Student: The target is a CBS domain-containing protein from Bacillota, possibly just one domain of it. Its site is mostly helical, with many hydrophobic side chains and some polar ones.

The target sequence is: MIDKKIEDFILNQSETFMIPASNVAVLYAEHNIAHAKLMLSQYKYSRVPVLNEKKEYVGVLGLTEIVEFEMEQNFFFEKLHNTSISEIVNKDVQTVGPSVTLEEMMHKLIKEPFLPVVKRQEFMGIVVRQEILKAFSAFAHDFTKYYEITKRD

The starting minibinder is: NEDEEEREELIEEFEELIELYARLMRRASPEVRKIIKQLLKLLVKFLKNVGGVSEEEVEEILEAAEEAAQ

How do they meet?

Tutor: Binder helix 1 lies along target L133, F136 and A140, while helix 2 reaches target I2, M106, I110 and F136. Every structure and outcome here is a computed prediction, not a laboratory measurement.

Student: Take binder mutations L39→W + L43→I + F46→L. L39 touches target I2, I6, F136 and F139; L43 touches target F136; F46 touches target M106, L109, I110 and R129. Do they compromise predicted recognition?

Tutor: Yes, it is compromised. The binder can't be placed reliably. Reshaping these hydrophobic residues together may spoil the fit, but none can be blamed individually.

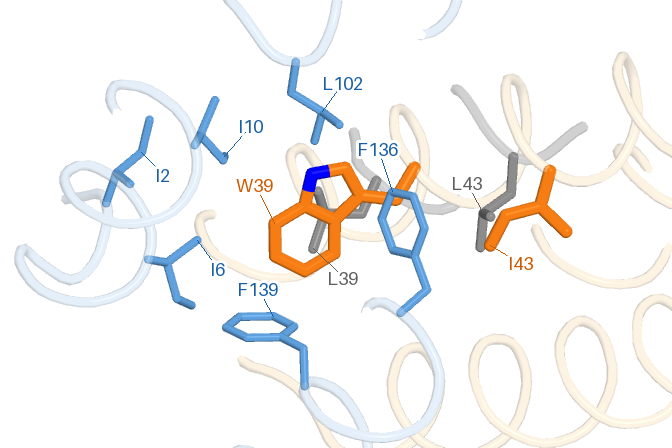
L39→W and L43→I near target I2, I6, F136 and F139, with old side chains gray, new ones orange and target residues blue. Only one of the repeated predictions is pictured each time, with dashes for its possible hydrogen bonds; the text counts only contacts that most of the models share.

Student: Does L10→K + L39→S + F46→Y improve predicted binding? Binder L10 rests against target Q130 and L133, and the others have the contacts just described.

Tutor: No, predicted binding worsens, so the starting design stays. Again no dependable pose emerges, possibly because charged and small polar side chains replace leucines on a hydrophobic surface.

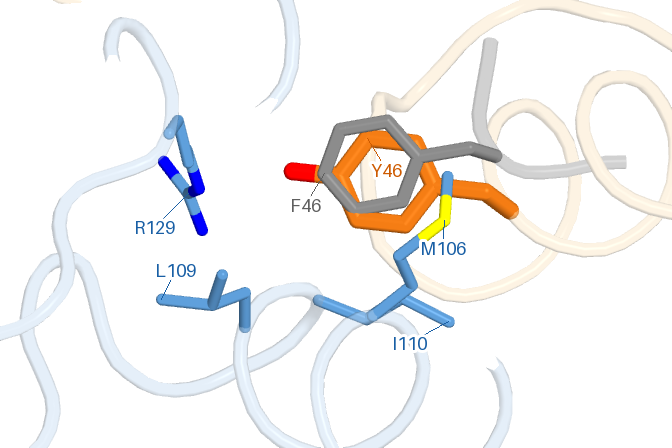
F46→Y, laid onto the earlier pose, beside target M106, L109, I110 and R129.

Student: Is F46→W alone, in that patch around target M106, expected to bind worse than the running best?

Tutor: No, it is predicted to be better and is carried forward. Tryptophan hydrogen-bonds to the target M106 backbone and reaches I132 and L133, though it leaves L109. Binder E2 gains a hydrogen bond to the target S46 backbone, and binder E6 a salt bridge with target R129. The larger ring and its NH donor probably suit this patch.

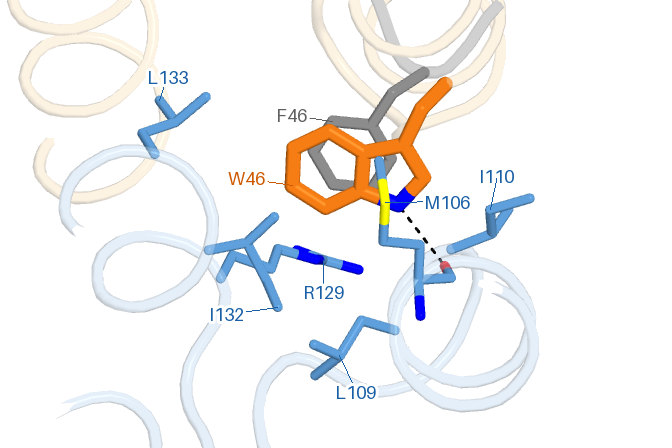
F46→W among target M106, L109, I110, R129, I132 and L133.

Student: Binder N1 has no steady contact, while L42 touches target I2 and M106. Is N1→S + L42→N predicted to improve on the running best?

Tutor: Yes, an improvement, and both are kept. Binder S1 stays free, and N42 retains only target I2. This position may be exposed enough to favor a polar residue, but the contacts don't explain the gain.

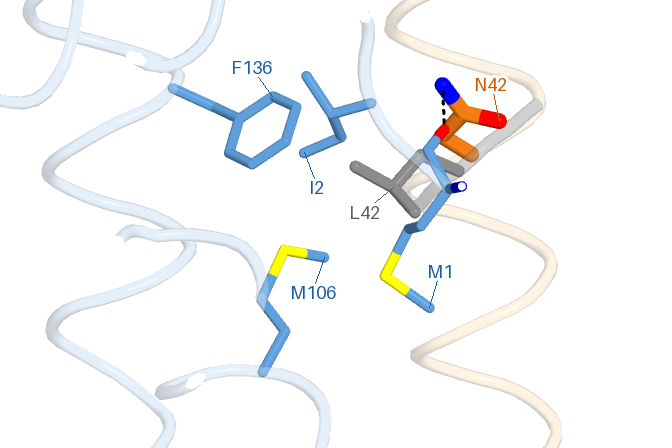
L42→N near target M1, I2, M106 and F136.

Student: Binder L24 touches target A140 and T144, and N42 touches target I2. Does L24→M + N42→L compromise modelled recognition?

Tutor: Yes, it is compromised. Methionine trades target T144 for F143, and leucine regains target M106. Restoring that hydrophobic contact is evidently not enough, though either mutation could carry the cost.

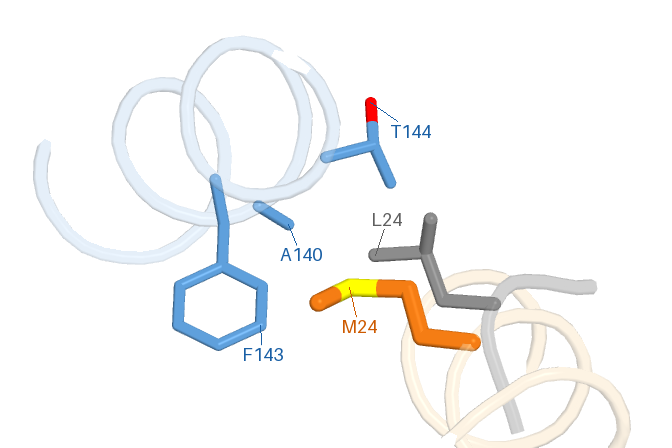
L24→M beside target A140, F143 and T144.

Student: Binder L43 sits against target L133 and F136. Does L43→I improve predicted binding?

Tutor: No, it makes it worse. Isoleucine keeps target F136 but loses L133, and binder W46 loses target I110. Branching nearer the backbone probably disturbs the packing of this helix face.

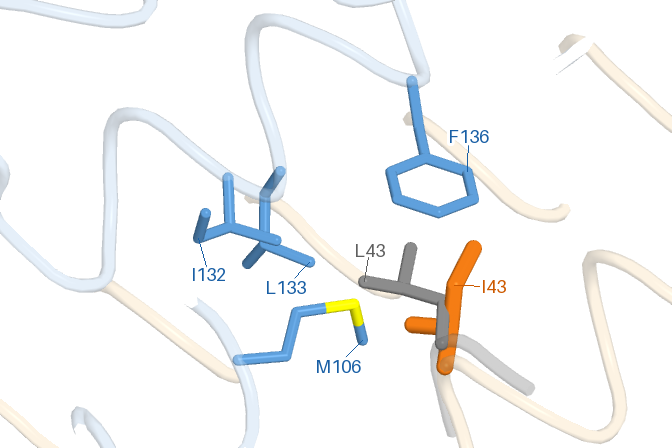
L43→I near target M106, I132, L133 and F136.

Student: Binder N49 touches target I110. Is the N49→D variant expected to bind worse than the running best?

Tutor: No, it comes out equivalent and isn't adopted. Aspartate still touches target I110, suggesting that the similar shape matters more here than the charge.

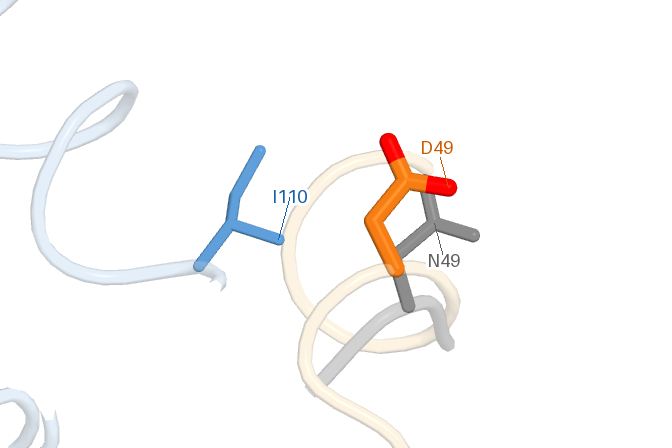
N49→D beside target I110.

Student: Binder L10 now contacts target R129, Q130 and L133, while R27 grazes target I149 through R152. Is L10→M + R27→E a predicted improvement?

Tutor: No, a step backward. Methionine loses target Q130, and glutamate has no steady partner. A poorer fit at position 10 is plausible, though this pair doesn't isolate it.

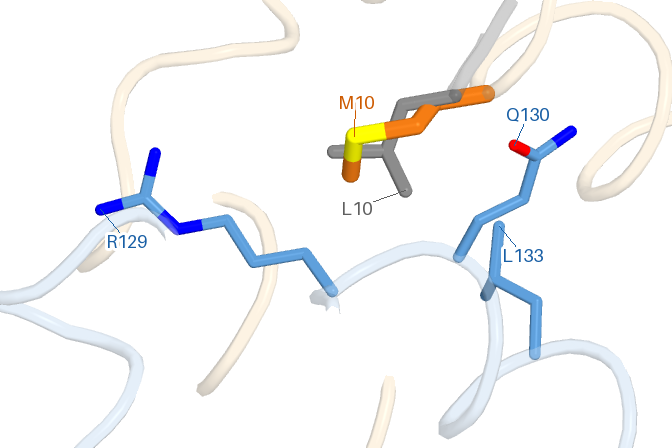
L10→M against target R129, Q130 and L133.

Student: Binder L17 nestles against target L133, F136 and S137; P30, in helix 2, has no steady contact. Does L17→Y + P30→Q compromise predicted recognition?

Tutor: Yes, severely, and the binder has no reliable placement. Tyrosine may be too bulky for this central spot, although losing the proline could also matter.

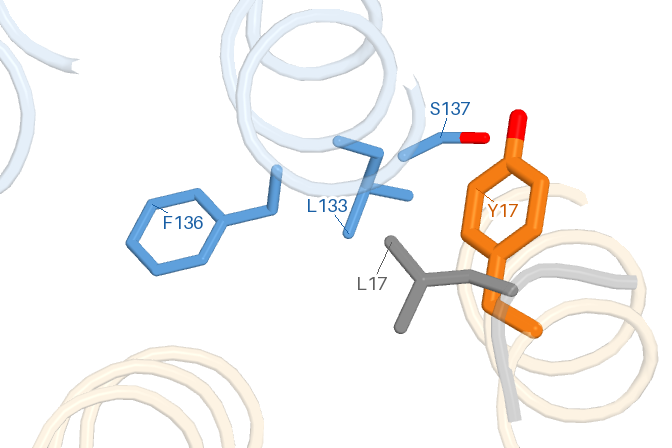
L17→Y near target L133, F136 and S137.

Student: Binder E2 hydrogen-bonds to target S46, loop residue A28 brushes target I149 and R152, and R33 lacks a steady partner. Does E2→P + A28→R + R33→I improve computed binding?

Tutor: No, it's roughly neutral, so the running best stands. Proline touches target S46 without the hydrogen bond, and the other two make no lasting contact. New packing elsewhere, on target F143 and Y147, may compensate.

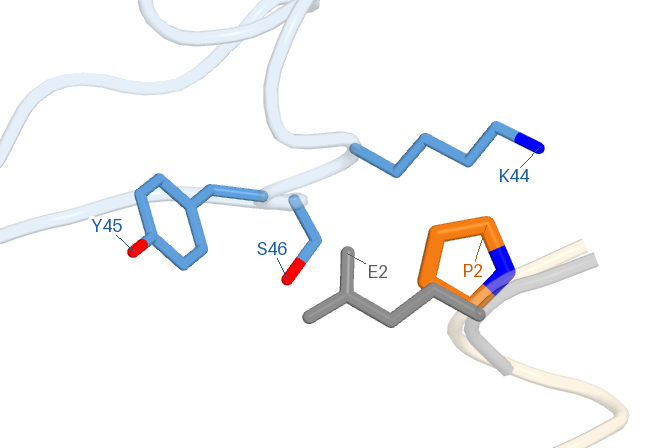
E2→P beside target K44, Y45 and S46.

Student: In binder helix 1, E19 has no steady contact and R27 only skims the target's C-terminal end. Is E19→P + R27→Q expected to bind worse than the running best?

Tutor: No, the prediction is better, and both are kept. Proline makes no steady contact, and glutamine just grazes target Y147 and K151. Binder L24 gains target F143, and W46 regains target L133. Proline usually strains a helix, so the benefit may be indirect; the mutated residues' contacts don't explain it.

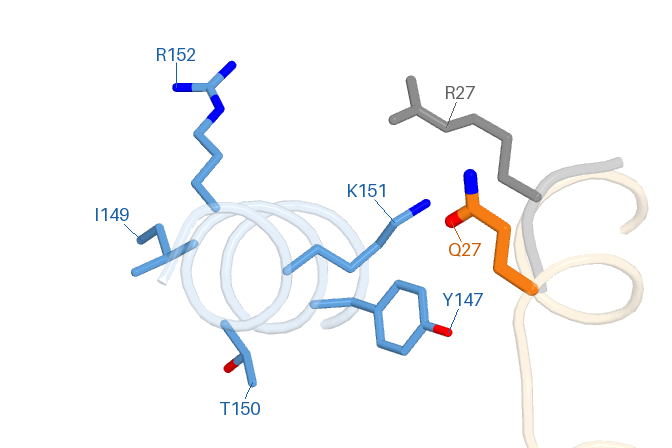
R27→Q near target Y147 and I149 through R152.

Student: Is L10→M by itself, where leucine meets target R129, Q130 and L133, predicted to be an improvement?

Tutor: No, a step backward. Methionine again loses target Q130, and binder E13 loses target K134. This time the cost belongs to methionine, whose flexible, unbranched chain probably fits less snugly.

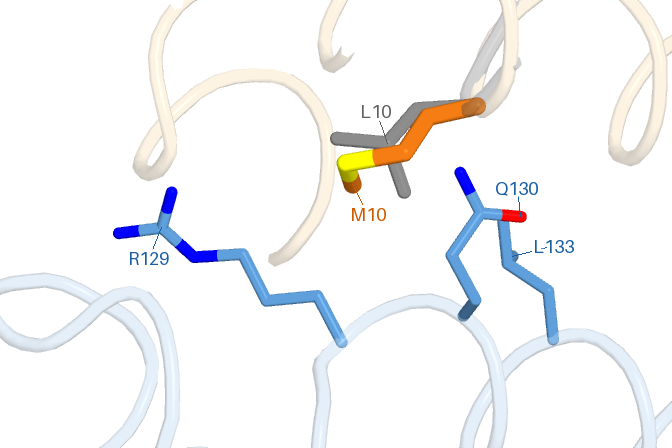
L10→M beside target R129, Q130 and L133.

Student: Binder N42 touches target I2 and now hydrogen-bonds to the target M1 backbone; A64, in helix 3, has no steady contact. Does N42→L + A64→E compromise modelled recognition?

Tutor: Yes, it is compromised. Leucine touches target I2 and M106 but forfeits the hydrogen bond, while glutamate stays unengaged. Both returns to leucine thus point toward asparagine, though each comes with another mutation.

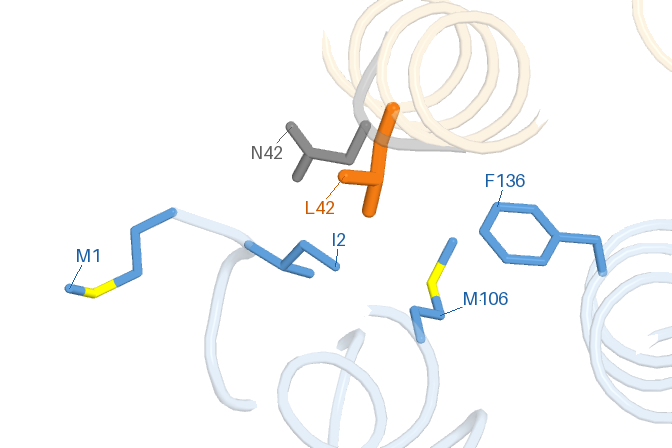
N42→L near target M1, I2, M106 and F136.

Student: Binder E13 touches target L133 and K134, F14 brushes target L133, and K45 has no steady partner. Does E13→Q + F14→L + K45→M improve predicted binding?

Tutor: Yes, and this becomes the running best. Glutamine hydrogen-bonds to the target Q130 backbone and lies against Q130 and L133; binder L14 and M45 make no steady contact. An amide can donate to a backbone carbonyl where glutamate cannot, which may help, but the credit belongs to the set.

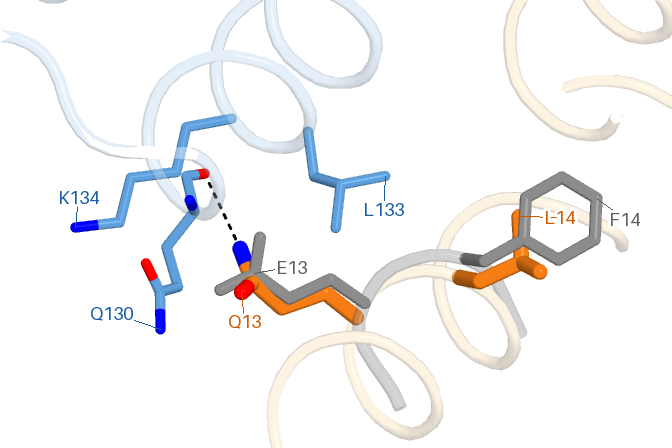
E13→Q and F14→L near target Q130, L133 and K134.

Student: Binder L24 now touches target A140 and F143, while L62, in helix 3, has no lasting contact. Is L24→M + L62→R expected to bind worse than the running best?

Tutor: Yes, it is predicted to be worse, although methionine adds target F139 and arginine stays off the interface. The contacts don't explain this; arginine might unsettle the binder's own fold.

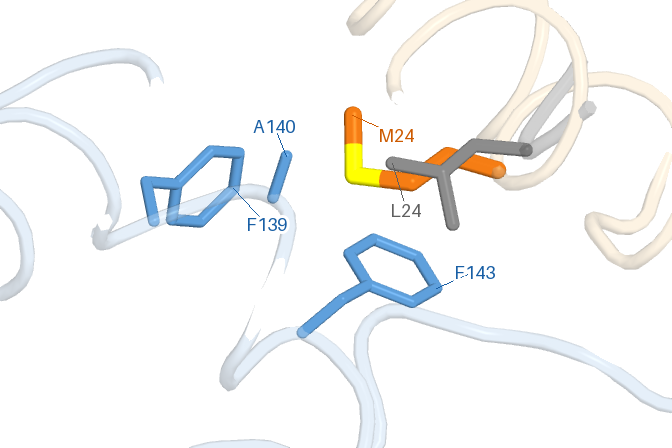
L24→M beside target F139, A140 and F143.

Student: Binder L10 still lies against target R129, Q130 and L133. Is L10→I a predicted improvement?

Tutor: No, a step backward. Isoleucine holds only target L133, and binder E9 loses its hydrogen bond to target Q130. In these surroundings, leucine's shape seems to fit better.

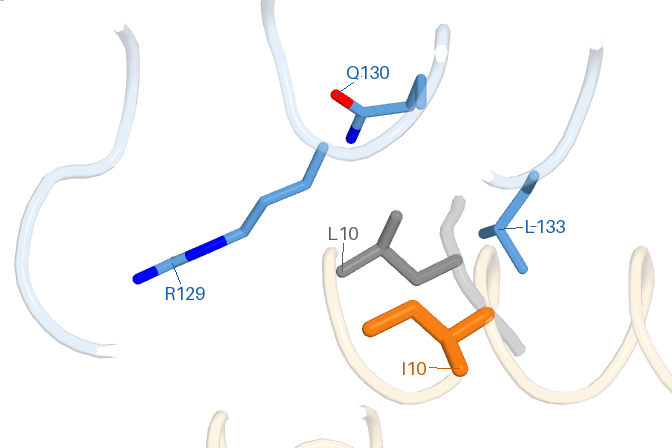
L10→I against target R129, Q130 and L133.

Student: Binder E2 hydrogen-bonds to the target S46 backbone, and binder I36 touches target F143. Does E2→A + I36→V compromise computed recognition?

Tutor: Yes, it is compromised. Both residues lose their contacts, the pose shifts, and the polar links to target R129 and Q130 from binder E6 and E9 disappear. The longer side chains may help anchor the binder's orientation.

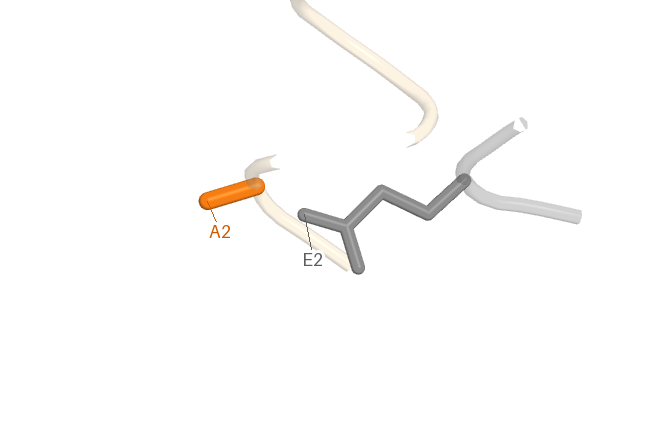
E2→A, with the old binder laid onto the new pose and no target residue near enough to draw.

Student: Binder V50 touches target R129, and L10 touches target R129, Q130 and L133. Is L10→I + V50→L predicted to improve on the running best?

Tutor: No, roughly equal, and it isn't kept. Isoleucine now retains leucine's partners, while binder L50 only grazes target R129. Binder E6 and E9 lose their polar links, but Y21 and I36 gain target F139. V50→L seems to offset the cost of L10→I, perhaps by letting the helices settle differently.

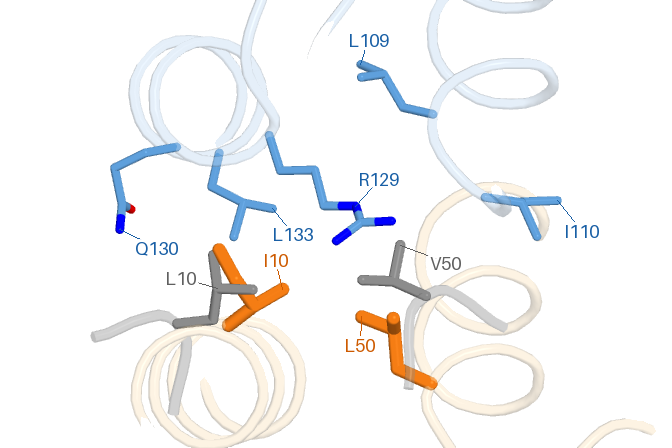
L10→I and V50→L near target L109, I110, R129, Q130 and L133.

Student: Which design is best overall?

Tutor: The one carrying N1→S + E13→Q + F14→L + E19→P + R27→Q + L42→N + K45→M + F46→W. It is predicted to bind far better than the start, with a confidently modelled interface.

Its sequence is: SEDEEEREELIEQLEELIPLYARLMRQASPEVRKIIKQLLKNLVMWLKNVGGVSEEEVEEILEAAEEAAQ

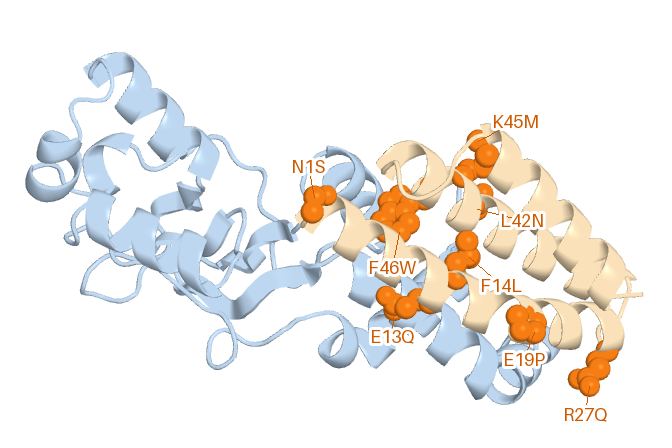
The whole final complex, with the target pale blue, the binder pale orange and side chains that differ from the start as orange spheres.

Student: What does this target want from a binder?

Tutor: The predictions favor a closely fitted hydrophobic face across two helices. Binder leucines 10, 17, 20, 24, 39 and 43, with Y21, V32 and I36, cover the target's helical surface around L133, F136, A140 and F143. Tryptophan at binder position 46 is the one gain shown in isolation, combining broad packing with a hydrogen bond to the target M106 backbone.

Around that face, they favor polar partners: binder E2 for target S46, E6 for target R129, and E9 and Q13 for target Q130. Binder Q13 and N42 look useful, though only on evidence from combined mutations, and position 49 accepts asparagine or aspartate.

They disfavor methionine or a lone isoleucine swap at binder position 10, and isoleucine at 43, so hydrophobicity alone is not enough. With less certainty, they also argue against bulky aromatics at 17 or 39, methionine at 24, and shortening the side chains at 2 and 36 together.